# Mutating an antibody Fv against a ThiS family protein

The binder covered a face of a Planctomycetaceae ThiS family protein made of strands, nearby loops and a short helix. Nonpolar side chains lay across much of this surface, with charged groups around its edges.

Target sequence: MPRVFIPPHVRRLVDGQKQIEVEGSTVEKLVSNLDAQYPGVREVLCLDGALKPGLAVAVDGSMSNRGLHQSVKQESEVHFLPAVGGG

Starting Fv: VH: QVQLVESGGGVVKPGGSLRVSCVVSGFTFSSYDMHWVRQAPGKGLEWVSSINDDGSSTNYAESVKGRFTISRDNAKNSLYLQMNSLRAEDTAVYYCAREYDPITDWQFNHPWGQGTLVTVSS VL: QAVVTQPPSVSGAPGQRVIISCTGSGSNIGSHLTAHWYQQLPGTAPKLLIYGSSLRLSGVPDRFSGSKSGTSASLAITGLQAEDEADYYCQSDLNPMTSVFGGGTKLTVL

In silico complex, binder last:
Amino acid sequence: MPRVFIPPHVRRLVDGQKQIEVEGSTVEKLVSNLDAQYPGVREVLCLDGALKPGLAVAVDGSMSNRGLHQSVKQESEVHFLPAVGGG
Amino acid sequence: QVQLVESGGGVVKPGGSLRVSCVVSGFTFSSYDMHWVRQAPGKGLEWVSSINDDGSSTNYAESVKGRFTISRDNAKNSLYLQMNSLRAEDTAVYYCAREYDPITDWQFNHPWGQGTLVTVSS
Amino acid sequence: QAVVTQPPSVSGAPGQRVIISCTGSGSNIGSHLTAHWYQQLPGTAPKLLIYGSSLRLSGVPDRFSGSKSGTSASLAITGLQAEDEADYYCQSDLNPMTSVFGGGTKLTVL
């Protein structure tokens, strides 16, 4: 399962966990499956069907410009970080 | 600017007690887990203790469990390590470290303090 | 008890590639090791280079990279330069509130 690194501001929603293995082949599916298990996660990370403004995702150390559409592999690490260059 | 400043280091005899402190600024202290990490002279890094954002959960390395107590005062932006029953092997530089957050820290070094030296010597 | 192990030293000539390993063993090491990587220059506090095994911090040169496989993680440095000479530590999170450091690796640039 992909491993999602949980930002500090989200951790109270997920019982203080810093990392969660969660099923999904895209970032969107990971967020949806996290939210199904821990209600409120989607609302904190997303707005209007996308990642919140100024938020980006990195998969296996590579920053993505695809947001929720970014594909992930079974052993992927997923991190949330600020969208660079876009302010 | 994020700053972490340790203080309270010094020389103490074996079996003695000492409290080290860390005052932080430049971030919302109450939103982050905090850690103490130490480094004996000429040796590697050793994780010592952690405390969660509201202080409700604490953890310790086995080498210090029962002797050291981590605490925090969020109103004073301060982290503490009370060290009792000190031993020669506790001699080290003690670093205050905030949990890394890629969302806030990605653009610069994850800040550690510069450390405070604790020497346990007869 | 959980332990992560690093080689005590590695060396390489300028321009070469070196790899520093971090191997987990003991209780609380899951089937996948996550390793954060730090660089420490003499007389300074450690500097985080790689978070979560693969995320390189902004401002860290591209020649530094991290990877993982099972209970092992690696820091690779390509295009080795004189300023890369330092001590390198891996740190693994055992659970949300505890972690462990490797013993460190001294990198010598020949």
């Amino acid at each position: 399962m992909p491993r999602v690194f949980i930002p500090p501001h989200v951790r109270r929603l997920v019982d203080g966990q810093k990392q969660i293995e969660v099923e999904g082949s895209t970032v969107e599916k990971l967020v949806s499956n996290l939210d199904a298990q821990y209600p409120g996660v989607r609302e904190v990370l997303c707005l209007d069907g996308a990642l919140k403004p100024g938020l980006a995702v990195a998969v296996d150390g590579s920053m993505s410009n695809r947001g929720l559409h970014q594909s992930v592999k079974q052993e992927s690490e997923v991190h949330f970080l600020p969208a660079v260059g876009g302010g | 600017q994020v700053q972490l400043v340790e203080s309270g280091g010094g020389v103490v005899k074996p079996g003695g007690s000492l409290r080290v402190s860390c005052v932080v600024s430049g971030f919302t202290f109450s939103s982050y887990d905090m850690h103490w990490v130490r480094q004996a002279p000429g040796k590697g890094l050793e994780w010592v203790s952690s405390i969660n954002d509201d202080g409700s959960s604490t953890n310790y390395a086995e080498s210090v469990k029962g002797r050291f107590t981590i605490s925090r005062d969020n109103a004073k932006n301060s982290l503490y390590l009370q060290m009792n029953s000190l031993r020669a092997e506790d001699t080290a530089v003690y670093y205050c470290a905030r949990e890394y957050d890629p969302i806030t820290d990605w653009q610069f070094n994850h800040p550690w303090g510069q450390g405070t030296l604790v020497t346990v010597s007869s | 008890q959980a332990v992560v192990t690093q080689p005590p030293s590695v060396s390489g000539a300028p321009g070469q590639r070196v790899i520093i390993s971090c191997t987990g063993s003991g209780s609380n090491i899951g089937s996948h090791l996550t390793a954060h990587w730090y660089q420490q220059l003499p007389g300074t506090a450690p500097k985080l280079l790689i978070y979560g095994s693969s995320l390189r911090l902004s401002g860290v040169p591209d020649r530094f990279s991290g990877s993982k496989s099972g209970t092992s993680a690696s820091l690779a440095i390509t295009g080795l330069q004189a300023e890369d000479e330092a001590d390198y530590y891996c740190q693994s999170d055992l659970n949300p509130m505890t972690s462990v450091f490797g013993g460190g690796t001294k990198l010598t640039v020949l």

Binder residues carry HC for the heavy chain or LC for the light chain, and unprefixed residues belong to the target. Numbering is sequential along each chain. All structures and binding effects here were computed, and none was measured.

In the starting model, HC CDR3 lay over the target's Pro7, Pro8, Leu81 and Pro82. The light chain covered Phe5, Glu77 and His79, while heavy-chain acids paired with Arg11, Arg12 and Lys18. Each candidate was made from, and compared with, the parent sequence, meaning the best design up to that point.

## HC Glu99→Gln + HC Pro102→Val

With these two CDR3 mutations, predicted binding went down. HC Glu99 had formed salt bridges with Arg11 and Lys18, whereas neutral glutamine merely rested against Lys18. Valine made firmer contact with Leu81 than proline had. The lost charge pairing was the likelier cost, although neither mutation was tried alone.

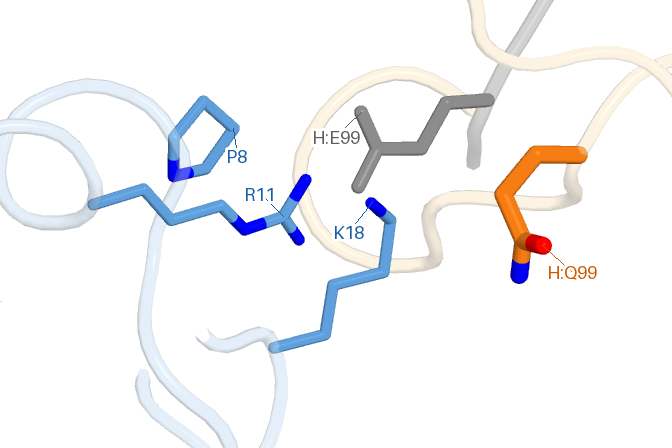
HC Glu99→Gln near Pro8, Arg11 and Lys18, with the old side chain gray, the new one orange and target residues blue. Here and below, any dashes link polar atoms that lie close in one sampled model; the text goes by what most predictions agree on, which may be fewer bonds.

## HC Pro102→Phe + HC Gln107→Glu

This candidate came out far behind the parent sequence in predicted binding. HC Pro102 had only grazed Phe80, Leu81 and Pro82, and HC Gln107 had no stable contact. The variant could not be placed reliably on the target, so contacts could not show whether the bulky ring or the added charge was responsible.

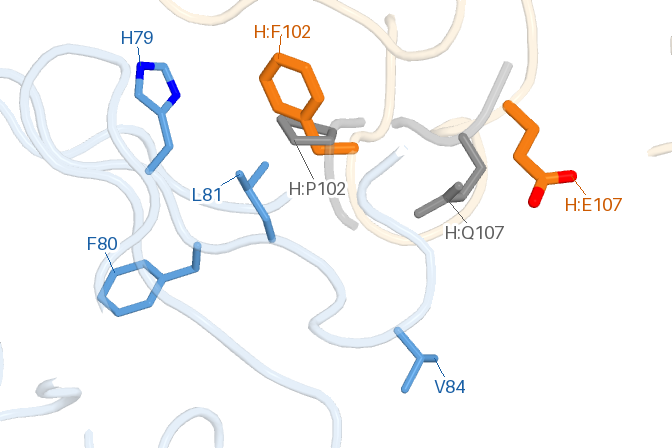
HC Pro102→Phe + HC Gln107→Glu, with His79, Phe80, Leu81 and Val84.

## HC Asp33→Leu + LC Ser54→Ile + LC Leu55→Phe

The computed effect of this trio was unfavorable for binding. In CDR1, HC Leu33 could not keep aspartate's salt bridge to Lys18. In CDR2, LC Ile54 traded serine's hydrogen bonds to Glu77 and the Gly61 backbone for simple contact with Gly61. LC Phe55 spread from His79 onto Ala58, Gly61 and Leu81, but LC Tyr51 lost Phe5 and His79. The new packing apparently did not repay these losses.

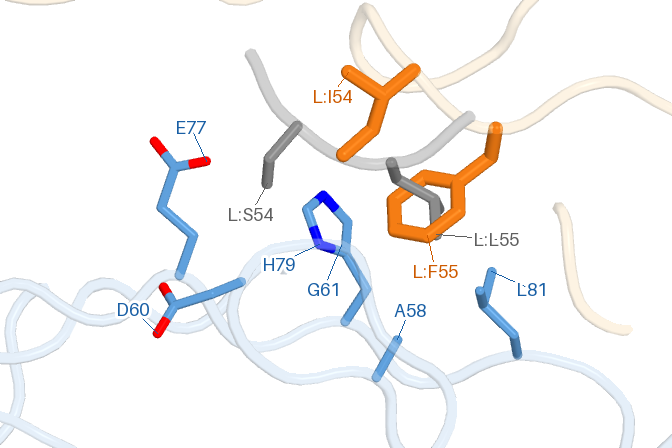
LC Leu55→Phe + LC Ser54→Ile, with Ala58, Asp60, Gly61, Glu77, His79 and Leu81.

## HC Asp101→Ile + HC Pro102→Met + LC Gly52→Met

Set against the parent sequence, this variant was predicted to bind about the same. HC Met102 reached Gly61 and His79, and LC Met52 lay against Phe5, Glu77 and His79, which glycine had only skirted. However, HC Ile101 lost aspartate's contact with Pro8, the binder shifted, and HC Ile103 left Pro7, Leu55 and Phe80. Gains and losses may have cancelled.

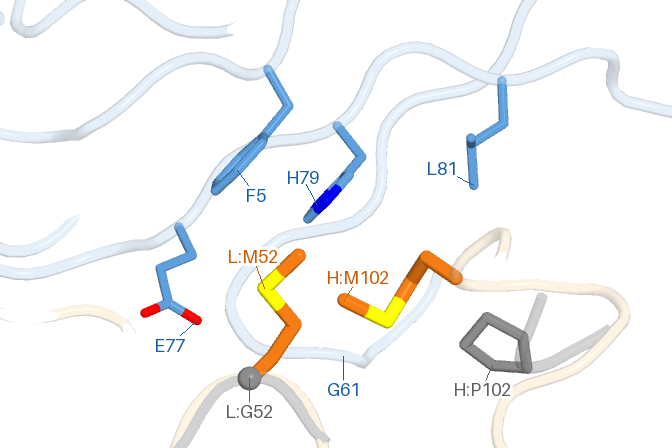
LC Gly52→Met + HC Pro102→Met near Phe5, Gly61, Glu77, His79 and Leu81, with the old binder laid onto the new pose.

## HC Trp106→Tyr + LC Ser53→Thr + LC Ser54→Leu

Modelled binding rose sharply with these mutations. HC Tyr106 kept tryptophan's contacts with Leu81 and Pro82 using a smaller ring. LC Thr53 gave up serine's hydrogen bond to Glu77. LC Leu54 lost serine's bond to Gly61 but lay against Asp60 and Glu77, hydrogen-bonding to the latter through its backbone. Leucine can cover the carbon portions of acidic side chains, which may have helped, though the credit could not be divided. This candidate became the parent sequence.

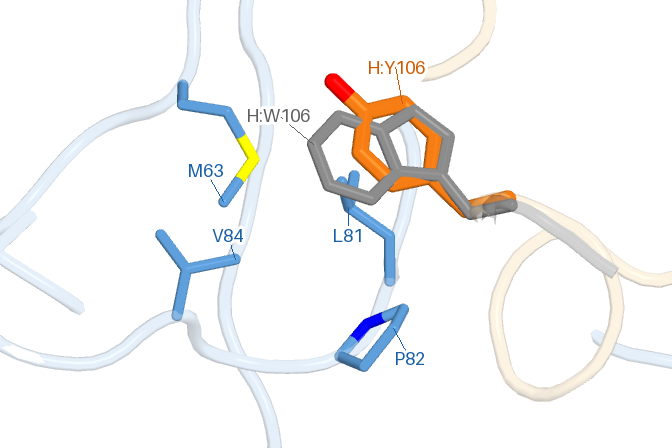
HC Trp106→Tyr near Met63, Leu81, Pro82 and Val84.

## HC Tyr32→Val

HC Tyr32→Val finished roughly level with the parent sequence in the prediction. The CDR1 tyrosine had rested against Pro8, and the shorter valine made no lasting contact. That ring contact therefore seemed dispensable, and the parent sequence was kept.

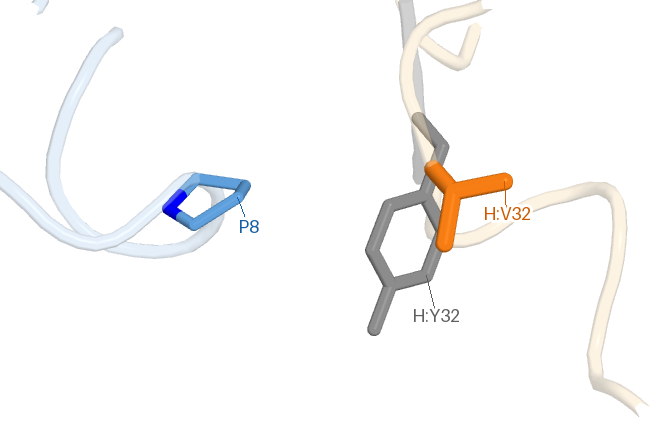
HC Tyr32→Val near Pro8.

## HC Pro102→Phe + LC Thr53→Ser

The predicted effect of this pair was strongly unfavorable. Unlike proline, HC Phe102 pressed against Phe5, Ile6, Pro7, His79, Phe80 and Leu81. LC Ser53, like threonine, only brushed Glu77. Meanwhile, LC Leu54 lost its backbone hydrogen bond to Glu77. Both candidates carrying HC Phe102 had fared poorly, suggesting that the ring crowded this site. More contact need not mean a better fit.

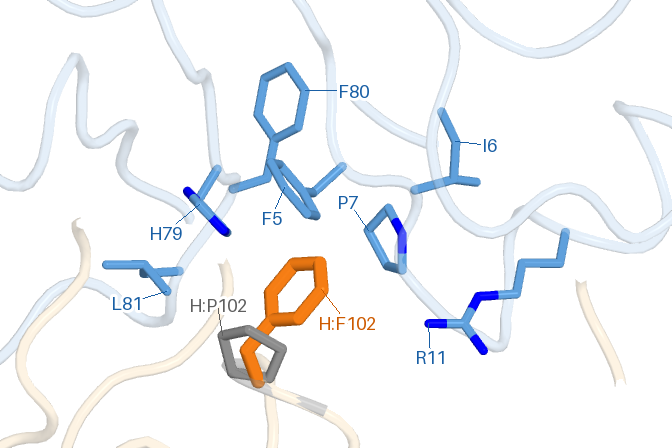
HC Pro102→Phe among Phe5, Ile6, Pro7, Arg11, His79, Phe80 and Leu81.

## LC Gly52→Glu + LC Leu55→Arg + LC Pro96→Met

This variant was expected to bind far more weakly than the parent sequence. LC Gly52 had sat near Phe5, Glu77 and His79, LC Leu55 had touched His79, and LC Pro96 in CDR3 had made a backbone hydrogen bond to Lys18. No dependable complex emerged for the variant. Putting charges against a partly nonpolar surface, with one acid near Glu77, was a possible cause.

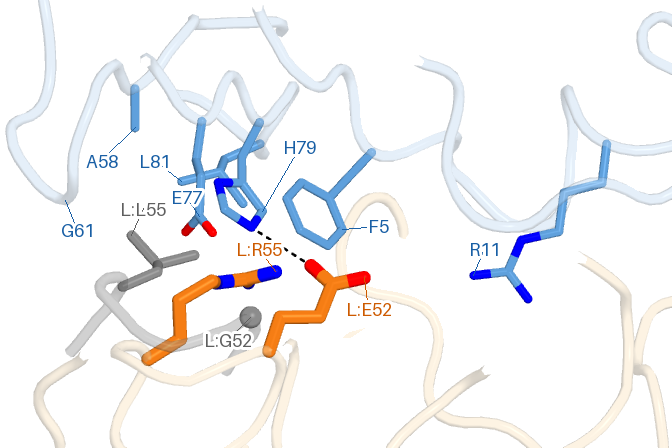
LC Leu55→Arg + LC Gly52→Glu, with Phe5, Ala58, Gly61, Glu77, His79 and Leu81.

## HC Asp54→Gln + LC Leu54→Ser

Computed binding fell with this pair. HC Asp54 in CDR2 had been only marginally in touch with Arg12, and glutamine found no steady partner. Restoring LC Ser54 gave a hydrogen bond to Glu77 but removed leucine's packing against Asp60 and Glu77. This supported a role for the leucine, although losing an acid near Arg12 could also have mattered.

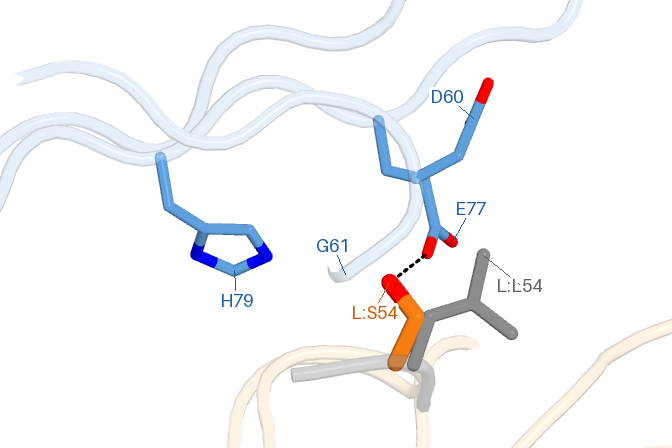
LC Leu54→Ser near Asp60, Gly61, Glu77 and His79.

## HC Asn52→Gly + HC Pro102→Arg

The prediction placed this candidate well behind the parent sequence. Neither asparagine nor glycine at HC position 52 engaged the target. HC Arg102 reached much farther than proline, hydrogen-bonding to the Phe5 and Ile6 backbone and lying against Phe5, His79 and Leu81. It also brought a positive charge close to Arg11, and repulsion plus the cost of burying that charge probably outweighed the new bonds.

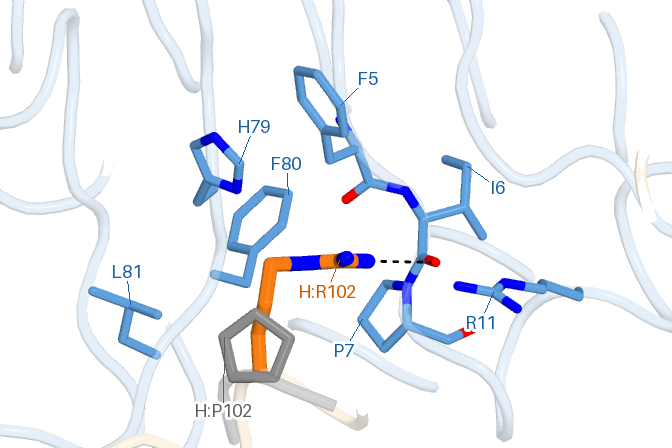
HC Pro102→Arg near Phe5, Ile6, Arg11, His79 and Leu81.

## LC Tyr51→Asp

LC Tyr51→Asp was modelled as highly unfavorable for binding. This framework tyrosine had rested against Phe5 and His79, and with aspartate the binding arrangement became uncertain. A short, charged side chain presumably could not replace a ring packed against other rings.

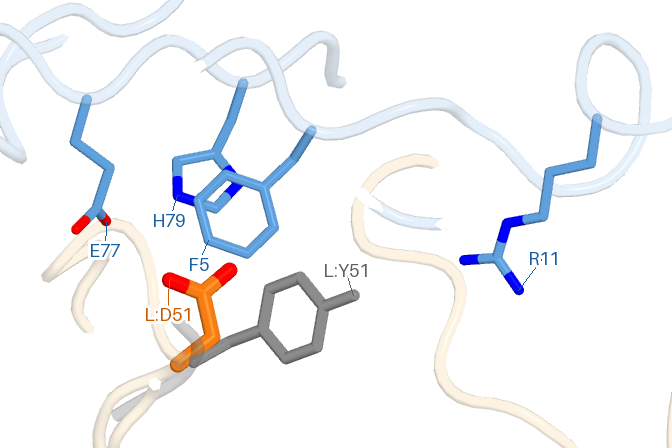
LC Tyr51→Asp near Phe5, Arg11, Glu77 and His79, with the variant laid onto the earlier design's pose.

## HC Pro102→Ile

The HC Pro102→Ile variant was predicted to bind tighter than the parent sequence. Where proline had made only glancing contact, isoleucine settled against Pro7, His79 and Leu81. Neighboring HC Ile103 moved from the target's Leu55 and Phe80 to His9 and Leu81. A medium-sized nonpolar side chain seemed to fill the space without phenylalanine's bulk or arginine's charge. The mutation was carried forward.

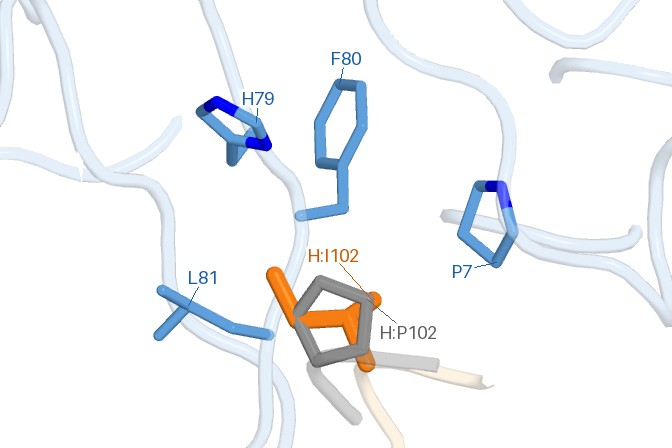
HC Pro102→Ile near Pro7, His79, Phe80 and Leu81.

## HC Tyr100→Phe + LC Met97→Lys

Predicted binding went up with this pair. HC Phe100, like tyrosine, was only at the fringe of Pro8 and Arg11, and neither methionine nor lysine at LC position 97 held a target contact. Nearby, LC Pro96 exchanged Gly16 and its backbone bond to Lys18 for contact with Gln17. These contacts did not explain the gain. Both mutations entered the parent sequence.

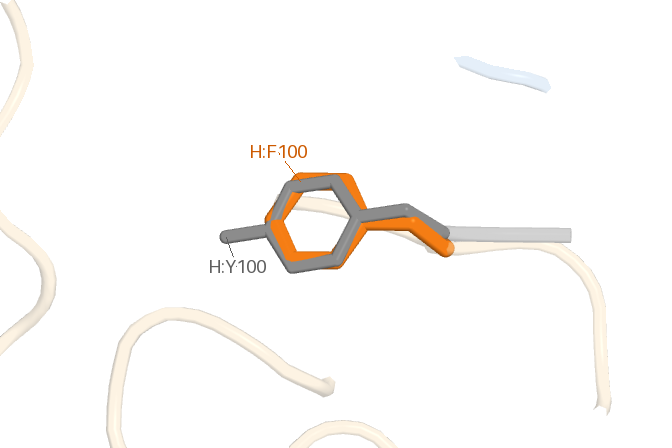
HC Tyr100→Phe, with no target residue close enough to be drawn.

## HC Ile103→Leu + LC Thr34→Glu + LC Gly52→Met

This candidate trailed the parent sequence by a wide margin in modelled binding. HC Leu103 kept Leu81 but swapped His9 for Pro7, while HC Ile102 lost Pro7 and His79. In CDR1, LC Thr34 had touched Phe5 and hydrogen-bonded to Arg3 and Gln19. Glutamate instead formed a salt bridge with Arg3 but came close to the like-charged Glu77. LC Met52 added contact with Phe5 and His79. Disturbed packing and repulsion were both plausible costs.

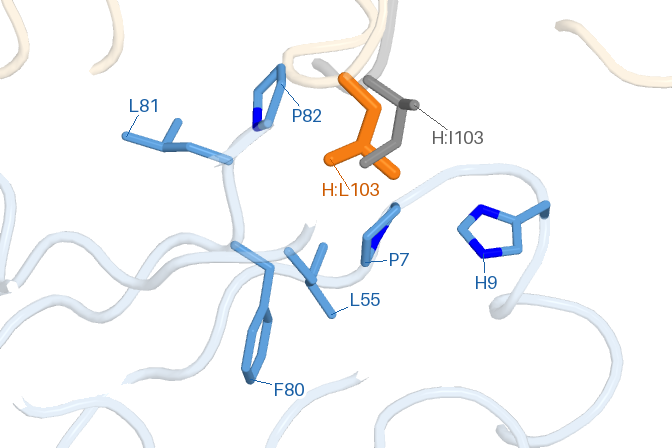
HC Ile103→Leu near Pro7, His9, Phe80, Leu81 and Pro82 and the target's Leu55.

## LC Tyr51→Asn

The computed effect of LC Tyr51→Asn was unfavorable. Asparagine hydrogen-bonded to His79 but gave up the ring's packing against Phe5 and His79, and LC Asp93 lost a salt bridge to Lys18. Since a neutral replacement also fell short, aspartate's charge was probably only part of the earlier problem. The ring itself appeared to matter.

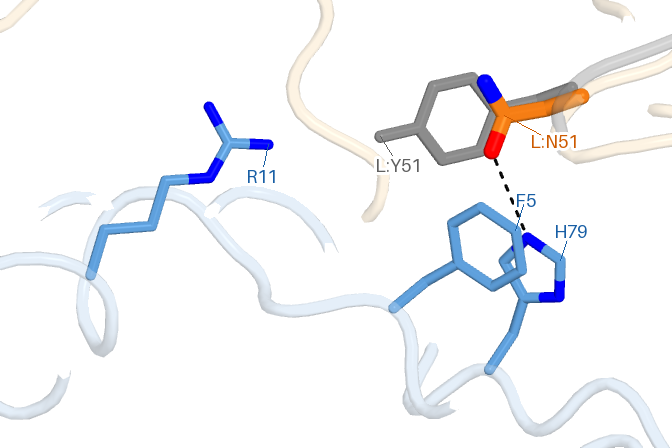
LC Tyr51→Asn near Phe5, Arg11 and His79.

## HC Ile103→Tyr + LC Gly52→Tyr

The double-tyrosine variant was expected to bind much more weakly than the parent sequence. HC Tyr103 extended beyond His9 and Leu81 to Pro7, Pro82 and the target's Leu55, while LC Tyr52 met Phe5 and His79. However, HC Glu99 lost its salt bridge to Arg11, and HC Ile102 lost Pro7. The added bulk may have displaced useful neighbors.

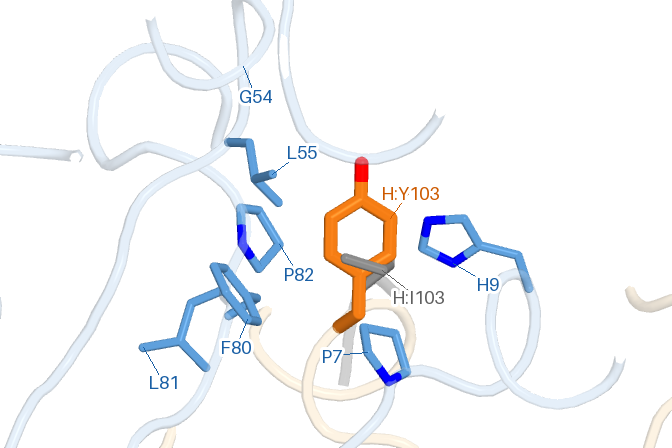
HC Ile103→Tyr near Pro7, His9, Leu81 and Pro82 and the target's Leu55.

## HC Glu99→Pro

With HC Glu99→Pro, predicted binding dropped steeply. The salt bridges to Arg11 and Lys18 disappeared, and proline made no stable contact in their place. Together with the earlier glutamine candidate, this pointed to a need for negative charge here, although proline may also have distorted CDR3.

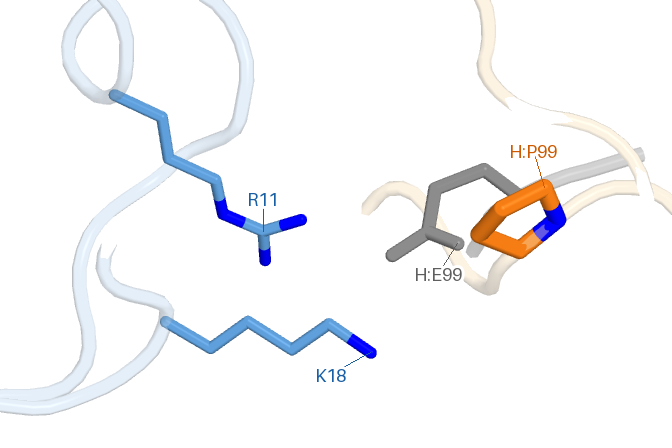
HC Glu99→Pro near Arg11 and Lys18.

## HC Ile103→Leu + HC Tyr106→Ile

This candidate landed far behind the parent sequence in computed binding. HC Leu103 held Leu81 and gained Pro7 and Pro82 but left His9. HC Ile106 kept only Pro82, losing tyrosine's contact with Leu81. HC Ile102 again lost Pro7 when its neighbor changed, suggesting that these CDR3 side chains fitted as a unit.

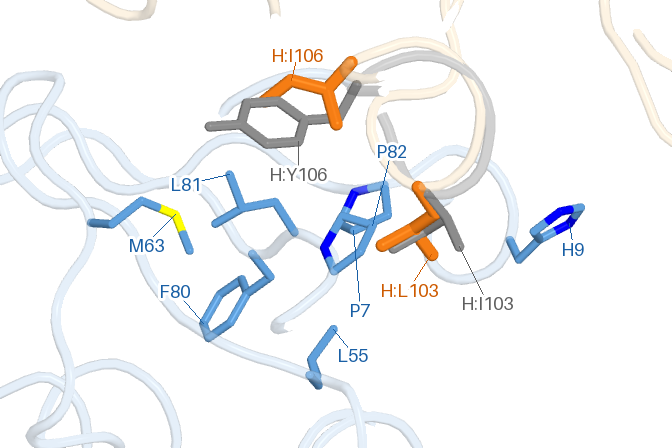
HC Ile103→Leu + HC Tyr106→Ile near Pro7, His9, Met63, Leu81 and Pro82.

## The resulting design and what the target wants

The best design carried HC Tyr100→Phe + HC Pro102→Ile + HC Trp106→Tyr + LC Ser53→Thr + LC Ser54→Leu + LC Met97→Lys. It was predicted to bind far better than the starting Fv, with a confidently modelled interface.

Final Fv: VH: QVQLVESGGGVVKPGGSLRVSCVVSGFTFSSYDMHWVRQAPGKGLEWVSSINDDGSSTNYAESVKGRFTISRDNAKNSLYLQMNSLRAEDTAVYYCAREFDIITDYQFNHPWGQGTLVTVSS VL: QAVVTQPPSVSGAPGQRVIISCTGSGSNIGSHLTAHWYQQLPGTAPKLLIYGTLLRLSGVPDRFSGSKSGTSASLAITGLQAEDEADYYCQSDLNPKTSVFGGGTKLTVL

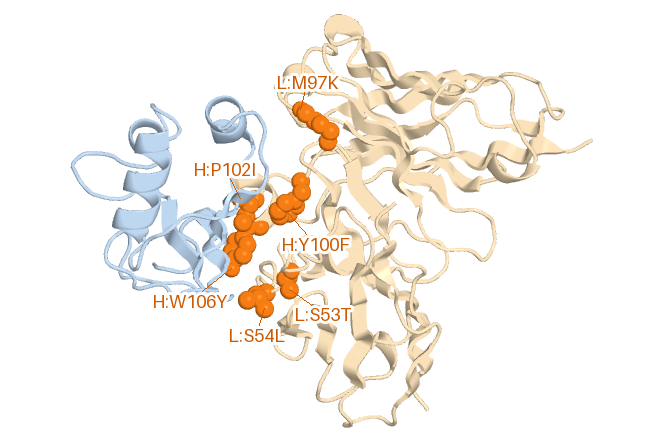
The whole final complex, with the target pale blue, the binder pale orange and side chains that differ from the start as orange spheres.

The predictions favored closely fitted nonpolar side chains over Pro7, His79, Leu81 and Pro82. Isoleucine at HC position 102 had the most direct support, while HC Ile103 and an aromatic HC Tyr106 were supported only by combined mutations. On the light chain, they favored the LC Tyr51 ring against Phe5 and His79, and probably LC Leu54 against Asp60 and Glu77.

At the basic edge, they favored an acid at HC position 99 facing Arg11 and Lys18. The final model also paired HC Asp53 with Arg12 and LC Asp93 with Lys18, and kept LC Thr34 hydrogen-bonded to Arg3 and Gln19.

The predictions argued against removing the HC Glu99 charge or putting a short polar side chain at LC position 51. With less certainty, they also argued against large rings at HC positions 102 and 103, a positive charge near Arg11, and new acids beside Glu77.